# Side-chain recognition between a nanobody and a lipocalin-like protein

A site that mixes aromatic, aliphatic and charged side chains poses a problem of balance. Covering its nonpolar surface releases water, but every polar group buried along the way needs a new partner. The site examined here belonged to a lipocalin/cytosolic fatty-acid binding domain-containing protein from Panpulmonata, and the binder was a nanobody. All structures and binding effects described were computed, and none was measured.

Target sequence: MALNPNVLGTWQVDLSKTAGLDDFARVMGFTPERTEKYKNLDYTVSISKDGDTYKIEVDFKGAVPKASYSLKIGQEIDYKSVDGYTAKLTLSVEDGKSVESYVYAEKGLKWTVTRSVEGNVMIAVTKIGDAVLTQTLNKV

Starting nanobody: QLQLVESGGGLVQAGGSMRLSCAASGTIDNFEIGWHRQAPGKQRELVAKIHDDEKYYDDSVKGRFTISRDNTKNTVYLQMNSLKVEDTAVYYCAATYRFFIILEYWGQGTQVTVSS

Predicted starting complex, target first:
């Protein structure tokens, strides 16, 4: 099973089209100052494939150091958060969309990031509880 | 990737004080920074954290430990006063970014040994 090959490439966030940040901030417990920083957070996402491994790089343009991940579809990764809770991260494909699922069983939390592509536009939808954050990215 | 390096650990007598430092290889301005510790045979536990200007302390260290940050030096400190033998542990610095993506970076740890 593979992601839609159109997902590969470099994607630039269009901050003017971000929707749902206030509800997302409420559920996540962000201060107003933190929420404003996220509203203005410029970044690109680069997705490439090497064999059955996807490499994801997020470039925050200096606001946060670059982040890089390598994941296989169906891979489950355990990690311990700063708060001491164990969470699970998986990558799957649903109806041609990539789905990253985070499960914090000890906190009773689950959240997902779904990425879909149509032409040169990617829609990234992050869901936690009843909050939905929608980010729009353009292929560069 | 963000690299974190702890320093300042060592041997100290009970009742003494020690300051730990966590130096980051890049900006920590947007990160929640935490100090964790792992005593022999125990699970790693959160000791203190700082996010923006908000601080949290575990009950076992409240009033004795103080966390602070200097964003111009990309450094976070843990001032530990009135140390007890049960504070003996390896202390780890961690940086977490939580938005649409979760980023976690850990240092290698620094040993703190409190002798009676």
């Amino acid at each position: 099973m593979a992601l839609n090959p159109n997902v590969l490439g470099t994607w630039q966030v269009d901050l003017s089209k971000t929707a749902g940040l206030d509800d997302f901030a409420r559920v996540m417990g962000f201060t107003p100052e933190r929420t404003e920083k996220y509203k203005n957070l410029d970044y690109t996402v680069s997705i490439s494939k090497d064999g059955d491994t996807y490499k994801i790089e997020v470039d925050f343009k200096g606001a946060v150091p670059k982040a890089s991940y390598s994941l296989k579809i169906g891979q489950e990764i355990d990690y311990k958060s700063v708060d001491g809770y164990t969470a699970k991260l998986t990558l799957s494909v649903e109806d041609g969309k990539s789905v990253e699922s985070y499960v914090y069983a000890e906190k009773g939390l689950k959240w997902t990031v779904t990425r879909s592509v149509e032409g040169n536009v990617m829609i990234a939808v992050t869901k936690i509880g009843d909050a939905v954050l929608t980010q729009t990215l353009n292929k560069v | 990737q963000l690299q974190l390096v702890e320093s300042g650990g060592g041997l100290v007598q009970a009742g003494g004080s020690m300051r730990l430092s966590c130096a980051a290889s890049g900006t920590i301005d947007n990160f929640e920074i935490g100090w964790h510790r792992q005593a022999p045979g125990k699970q790693r536990e959160l000791v203190a954290k700082i996010h923006d200007d908000e601080k949290y302390y575990d009950d076992s260290v409240k009033g004795r430990f103080t966390i602070s940050r200097d964003n111009t030096k990309n450094t976070v400190y843990l001032q530990m006063n009135s140390l007890k033998v049960e504070d003996t542990a390896v202390y780890y610095c961690a940086a977490t970014y939580r938005f649409f993506i979760i980023l976690e970076y850990w240092g290698q740890g620094t040993q703190v040994t409190v002798s009676s």

Residues were numbered sequentially along each chain, without an antibody numbering scheme. All mutations were in the nanobody, and each variant was compared with its parent, the best design up to that point.

## Threonine 27 to methionine and phenylalanine 99 to arginine

Thr27 in CDR1 only grazed a target loop, whereas Phe99 in CDR3 lay among target Leu21, Phe24, Tyr38, Leu41 and Leu133. The two mutations were predicted to weaken binding greatly, and no reliable complex emerged. A charge in that nonpolar cluster was the likelier cause, although this variant did not isolate it.

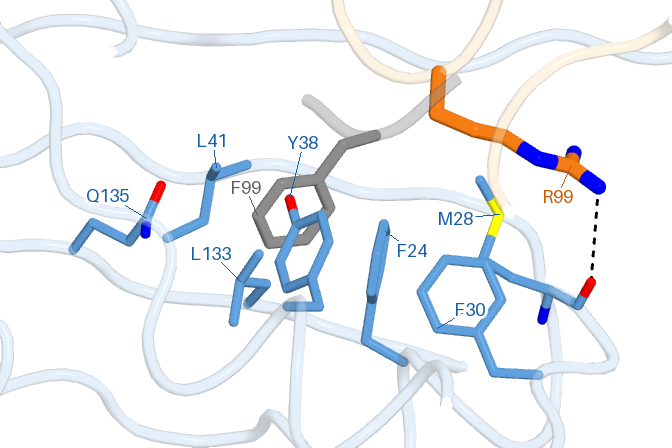
Phenylalanine 99 to arginine, with the old side chain gray, the new one orange, and target residues including Phe24, Tyr38 and Leu41 blue. Throughout, dashed lines are the polar contacts of just the one model drawn; some don't hold up in repeat predictions, and the text doesn't count them.

## Arginine 98 to glycine and isoleucine 101 to valine

In CDR3, Arg98 formed a salt bridge with target Asp83 and a backbone hydrogen bond to Tyr38, but lay near the like-charged Lys107. Ile101 touched target Tyr69. Shortening both was predicted to impair binding severely, leaving the nanobody's placement uncertain. Glycine may have loosened the loop, and valine offered less nonpolar surface.

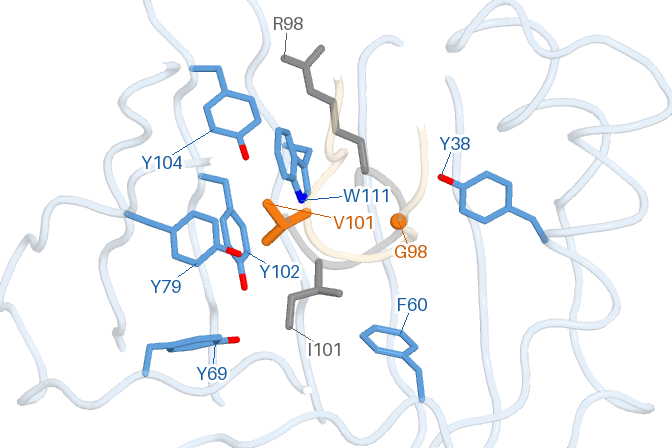
Arginine 98 to glycine and isoleucine 101 to valine, with target Tyr38, Phe60 and Tyr69.

## Phenylalanine 31 to tryptophan and glutamate 104 to serine

Phe31 in CDR1 rested on target Val64 and Pro65. Glu104 in CDR3 met target Tyr79 and Ser81 and hydrogen-bonded to the Val82 backbone. This variant was predicted to weaken binding and gave no dependable structure. Either the larger ring or the shorter polar side chain could have been responsible.

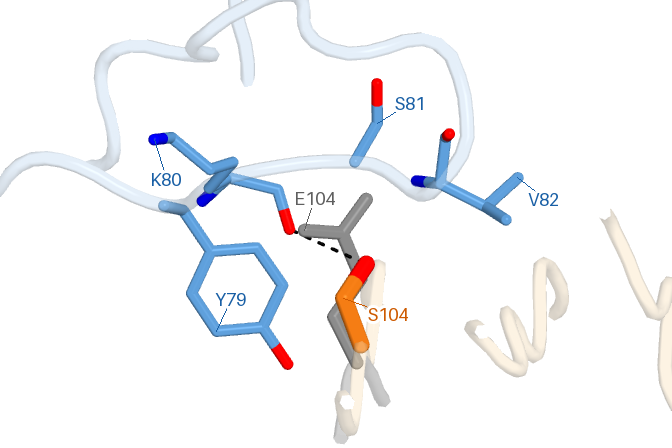
Glutamate 104 to serine, with target Tyr79, Ser81 and Val82.

## Arginine 98 to threonine and phenylalanine 99 to valine

Arg98 lay near both Asp83 and Lys107 of the target, while Phe99 occupied the nonpolar cluster. Replacing them with small branched residues was predicted to improve binding, and the variant became the parent.

The nanobody shifted, with Thr98 meeting target Tyr104 and Leu109, and Val99 retaining only Phe24 and Tyr38. Nanobody Glu32 gained a salt bridge to target Lys107, while nanobody Asp29 lost its bridge to Lys37. Relief of repulsion near Lys107 may have outweighed the reduced packing, but the two mutations were not separated.

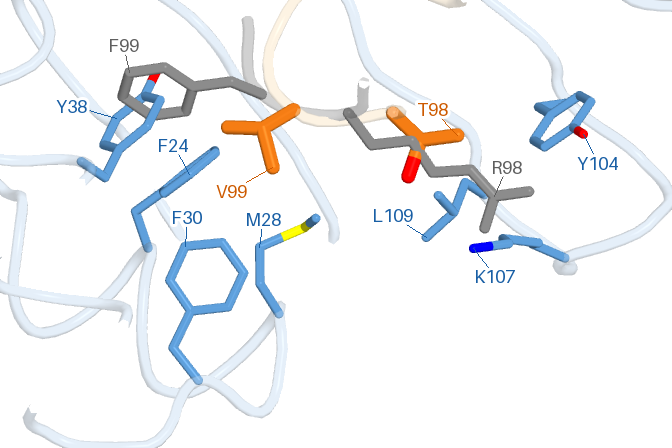
Arginine 98 to threonine and phenylalanine 99 to valine, with target Phe24, Tyr38, Tyr104 and Lys107.

## Threonine 96 to methionine and tyrosine 97 to arginine

In the parent's CDR3, Thr96 hydrogen-bonded to target Lys107, and Tyr97 lay against target Phe60 and Val64. Together the mutations were predicted to weaken binding sharply, with no trustworthy arrangement of the chains. Methionine lacked threonine's hydroxyl, and arginine probably brought charge onto a nonpolar patch.

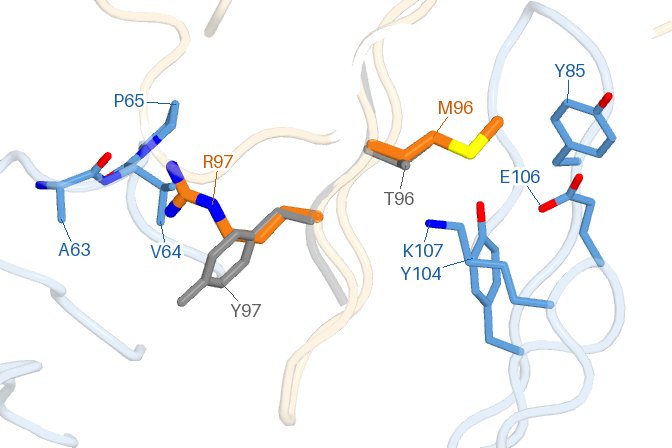
Threonine 96 to methionine and tyrosine 97 to arginine, superimposed on the parent's pose, with target Val64 and Lys107.

## Valine 99 to phenylalanine and phenylalanine 100 to methionine

Val99 touched target Phe24 and Tyr38, and its CDR3 neighbor Phe100 touched target Tyr43 and Phe60. The pair of mutations was predicted to strengthen binding and was carried forward. The restored ring at 99 additionally reached target Leu21, Phe30, Leu41 and Leu133, while Met100 met Tyr43 and Gln135. Refilling the cluster plausibly helped, though methionine's own effect remained unknown.

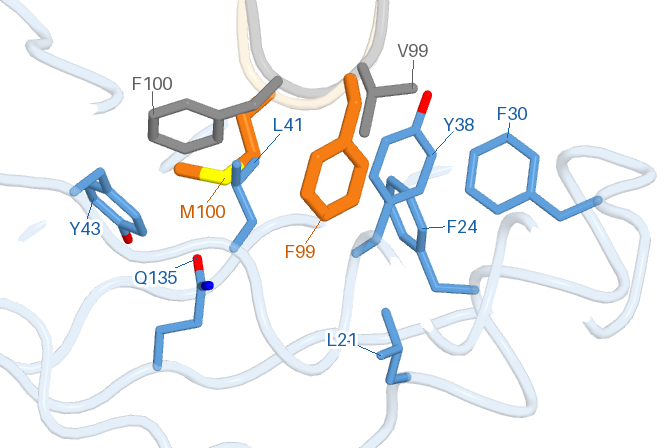
Valine 99 to phenylalanine and phenylalanine 100 to methionine, with target Leu21, Phe24, Tyr43 and Gln135.

## Tyrosine 97 to phenylalanine

Tyr97 now contacted target Tyr38 and Val64. Removing its hydroxyl was predicted to improve binding, giving a new parent. Phe97 kept both contacts and added target Leu41 and Phe60, and the backbone of nanobody Met100 gained a hydrogen bond to target Trp111. With no hydroxyl to desolvate, the ring probably settled more easily among nonpolar neighbors.

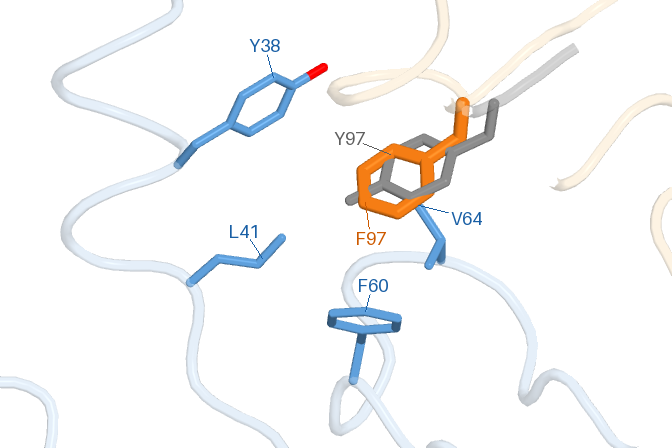
Tyrosine 97 to phenylalanine, with target Tyr38, Leu41, Phe60 and Val64.

## Methionine 100 to phenylalanine and isoleucine 102 to leucine

The Met100 side chain touched target Tyr43, and Ile102, also in CDR3, lay among target Tyr79, Tyr102, Tyr104 and Trp111. These mutations were predicted to strengthen binding, and both were kept.

Phe100 added target Val58, Phe60, Thr126 and Gln135. Leu102 lost target Tyr102, and its backbone hydrogen bond moved from Tyr79 to Tyr69. Framework Arg44 also gained a salt bridge to target Glu106. Fuller packing by the ring was a plausible reason, but neither mutation was tested alone.

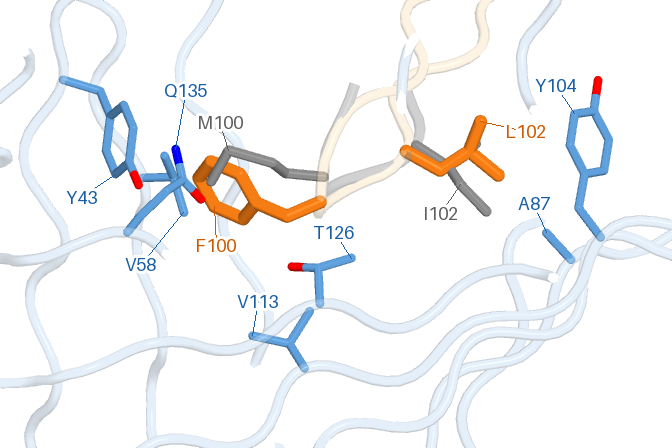
Methionine 100 to phenylalanine and isoleucine 102 to leucine, with target Tyr43, Val58, Tyr104 and Thr126.

## Phenylalanine 97 to leucine

Phe97 spanned target Tyr38, Leu41, Phe60 and Val64. Leucine in its place was predicted to impair binding. It reached only Tyr38 and Val64, and nanobody Thr98 lost a backbone hydrogen bond to target Tyr38. Nonpolar character apparently did not suffice without the ring's reach.

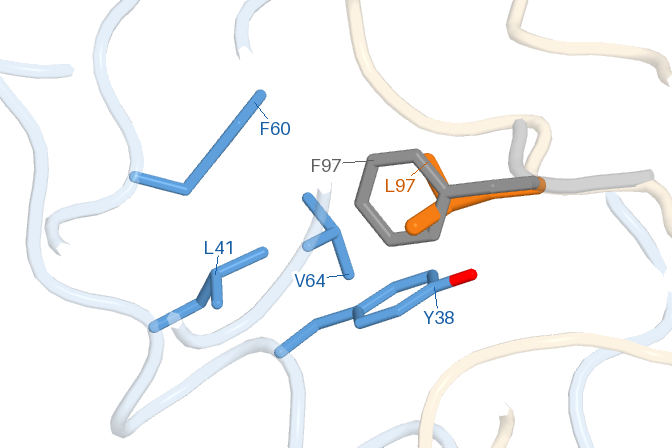
Phenylalanine 97 to leucine, with target Tyr38, Leu41, Phe60 and Val64.

## Phenylalanine 99 to arginine

Phe99 was surrounded by target Leu21, Phe24, Tyr38, Leu41, Phe60 and Leu133. Arginine, introduced alone this time, was predicted to weaken binding drastically, and no credible complex formed. Since the smaller valine had been accommodated earlier, buried charge was a likelier explanation than loss of the ring alone.

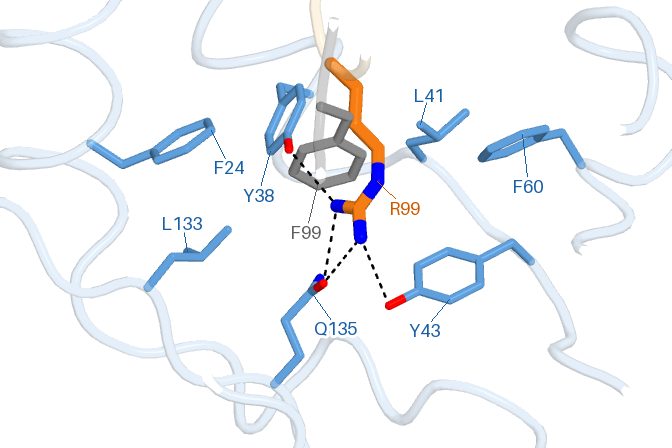
Phenylalanine 99 to arginine, with target Phe24, Leu41, Phe60 and Leu133.

## Tyrosine 105 to isoleucine

Tyr105, at the end of CDR3, leaned on target Pro65. The mutation was predicted to impair binding. Ile105 found no lasting partner, and framework Trp106 lost contact with target Val82. Aromatic faces often stack against proline, an interaction that isoleucine probably could not replace.

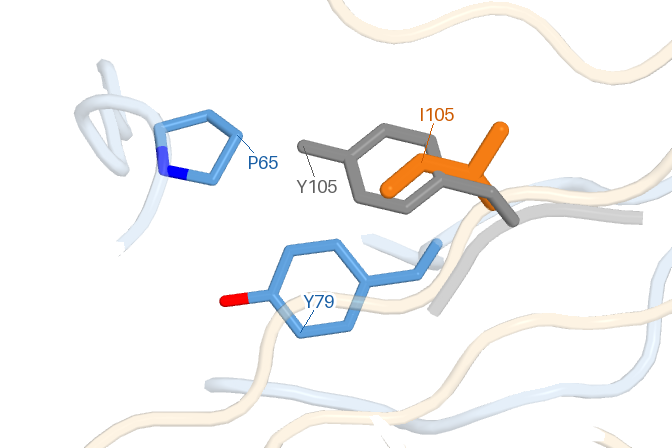
Tyrosine 105 to isoleucine, with target Pro65 and Tyr79.

## Aspartate 29 to asparagine and asparagine 30 to aspartate

In CDR1, Asp29 scarcely reached target Lys37, and Asn30 hydrogen-bonded to the backbone of target Ala63. Moving the charge along by one residue was predicted to leave binding essentially unchanged, so the parent was retained. Asn29 brushed target Arg34, and Asp30 formed a salt bridge with it. One polar interaction seemed to have been traded for another of similar worth.

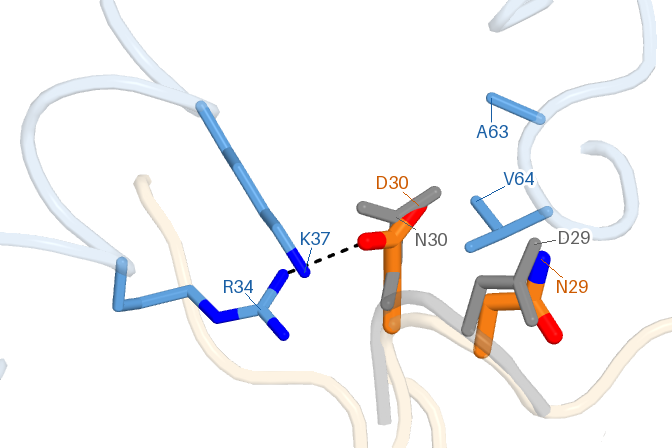
Aspartate 29 to asparagine and asparagine 30 to aspartate, with target Arg34, Lys37 and Ala63.

## Asparagine 30 to aspartate and leucine 103 to aspartate

Asn30 bonded to target Ala63, while Leu103 in CDR3 covered target Val64, Pro65 and Ala67. The two aspartates were predicted to impair binding severely, and the chains could not be placed reliably. Aspartate at 30 had been tolerated in the preceding variant, so suspicion fell on the carboxylate at 103, in a nonpolar setting.

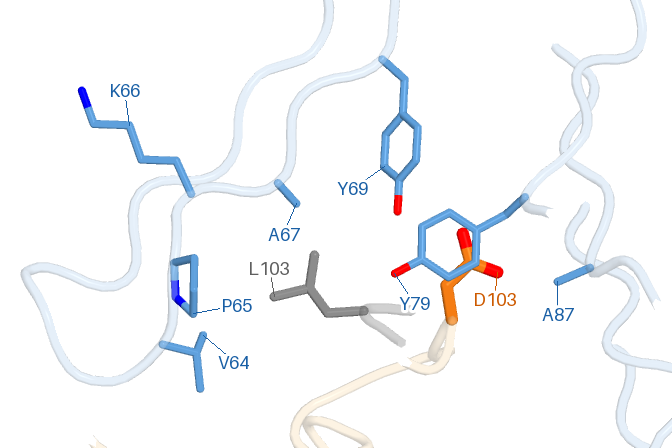
Leucine 103 to aspartate, superimposed on the parent's pose, with target Val64, Pro65 and Ala67.

## Phenylalanine 31 to tyrosine and leucine 103 to phenylalanine

Phe31 and Leu103 shared target Val64 and Pro65 as partners. Enlarging both was predicted to weaken binding greatly and left no well-defined complex. Crowding against this target loop was possible, but could not be assigned to either mutation.

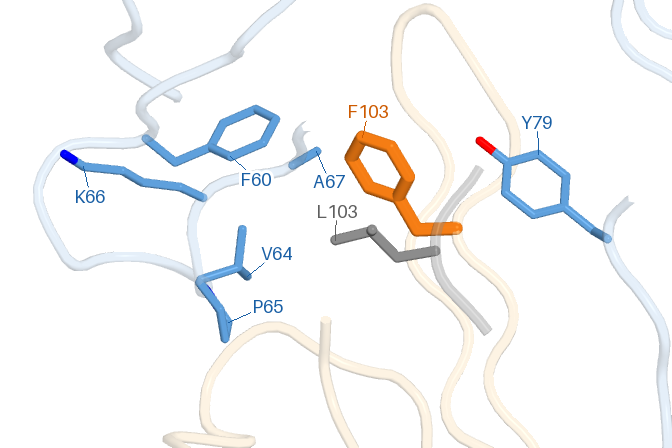
Leucine 103 to phenylalanine, with target Phe60, Val64, Pro65 and Ala67.

## Phenylalanine 97 to leucine and threonine 98 to leucine

Phe97 lay against target Tyr38, Leu41, Phe60 and Val64. Thr98 touched target Met28 and Trp111, with its backbone bonded to Tyr38. The two leucines were predicted to impair binding greatly, more than leucine at 97 alone.

Leu97 again lost target Leu41 and Phe60, and Leu98 kept threonine's packing partners without the hydrogen bond. Nanobody Arg44 also lost its salt bridge to target Glu106. The comparison suggested an added penalty from leucine at 98, which its own contacts did not explain.

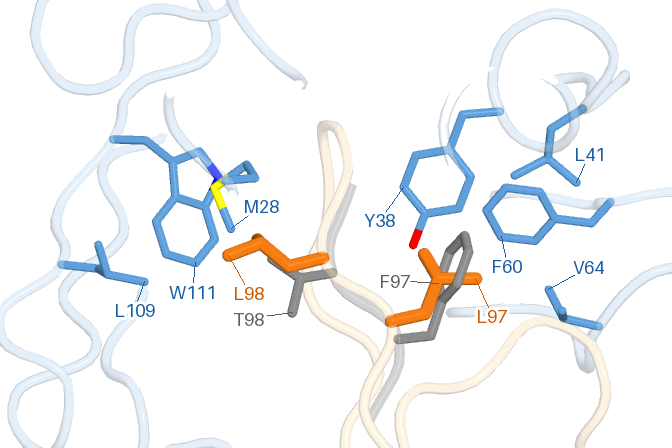
Phenylalanine 97 to leucine and threonine 98 to leucine, with target Met28, Tyr38, Phe60 and Trp111.

## The resulting nanobody

The best design was the variant that introduced methionine 100 to phenylalanine and isoleucine 102 to leucine.

Final sequence: QLQLVESGGGLVQAGGSMRLSCAASGTIDNFEIGWHRQAPGKQRELVAKIHDDEKYYDDSVKGRFTISRDNTKNTVYLQMNSLKVEDTAVYYCAATFTFFILLEYWGQGTQVTVSS

Positions 99 and 100 had both returned to phenylalanine, leaving three net mutations: tyrosine 97 to phenylalanine, arginine 98 to threonine and isoleucine 102 to leucine. Together they were predicted to strengthen binding greatly over the start, and the interface was modelled with confidence.

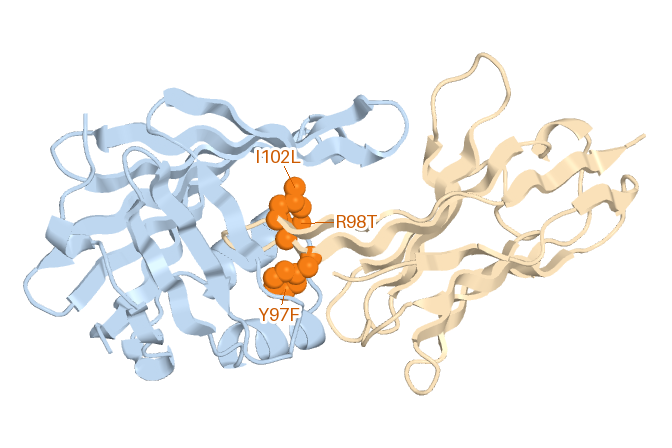
The whole final complex, with the target pale blue, the nanobody pale orange and side chains that differ from the start as orange spheres.

## What the predictions favored at this site

The predictions favored a largely nonpolar CDR3 as the core of the interface. Phenylalanines at 97, 99 and 100 gathered around target Phe60, and aliphatic residues at 101 to 103 met target tyrosines and the surface around Pro65. Small, neutral threonine suited position 98, and the rings of Phe31 and Tyr105 both rested on target Pro65.

Around this core, nanobody Glu32 paired with target Lys107, nanobody Arg44 with target Glu106, and nanobody Asp52 with target Arg34 and Lys37, although none of these pairs was tested directly.

The predictions most clearly disfavored arginine at 99 and aliphatic replacements for the rings at 97 and 105. Paired mutations argued, less certainly, against charge at 97 or 103, glycine or leucine at 98, and added bulk at 31 and 103.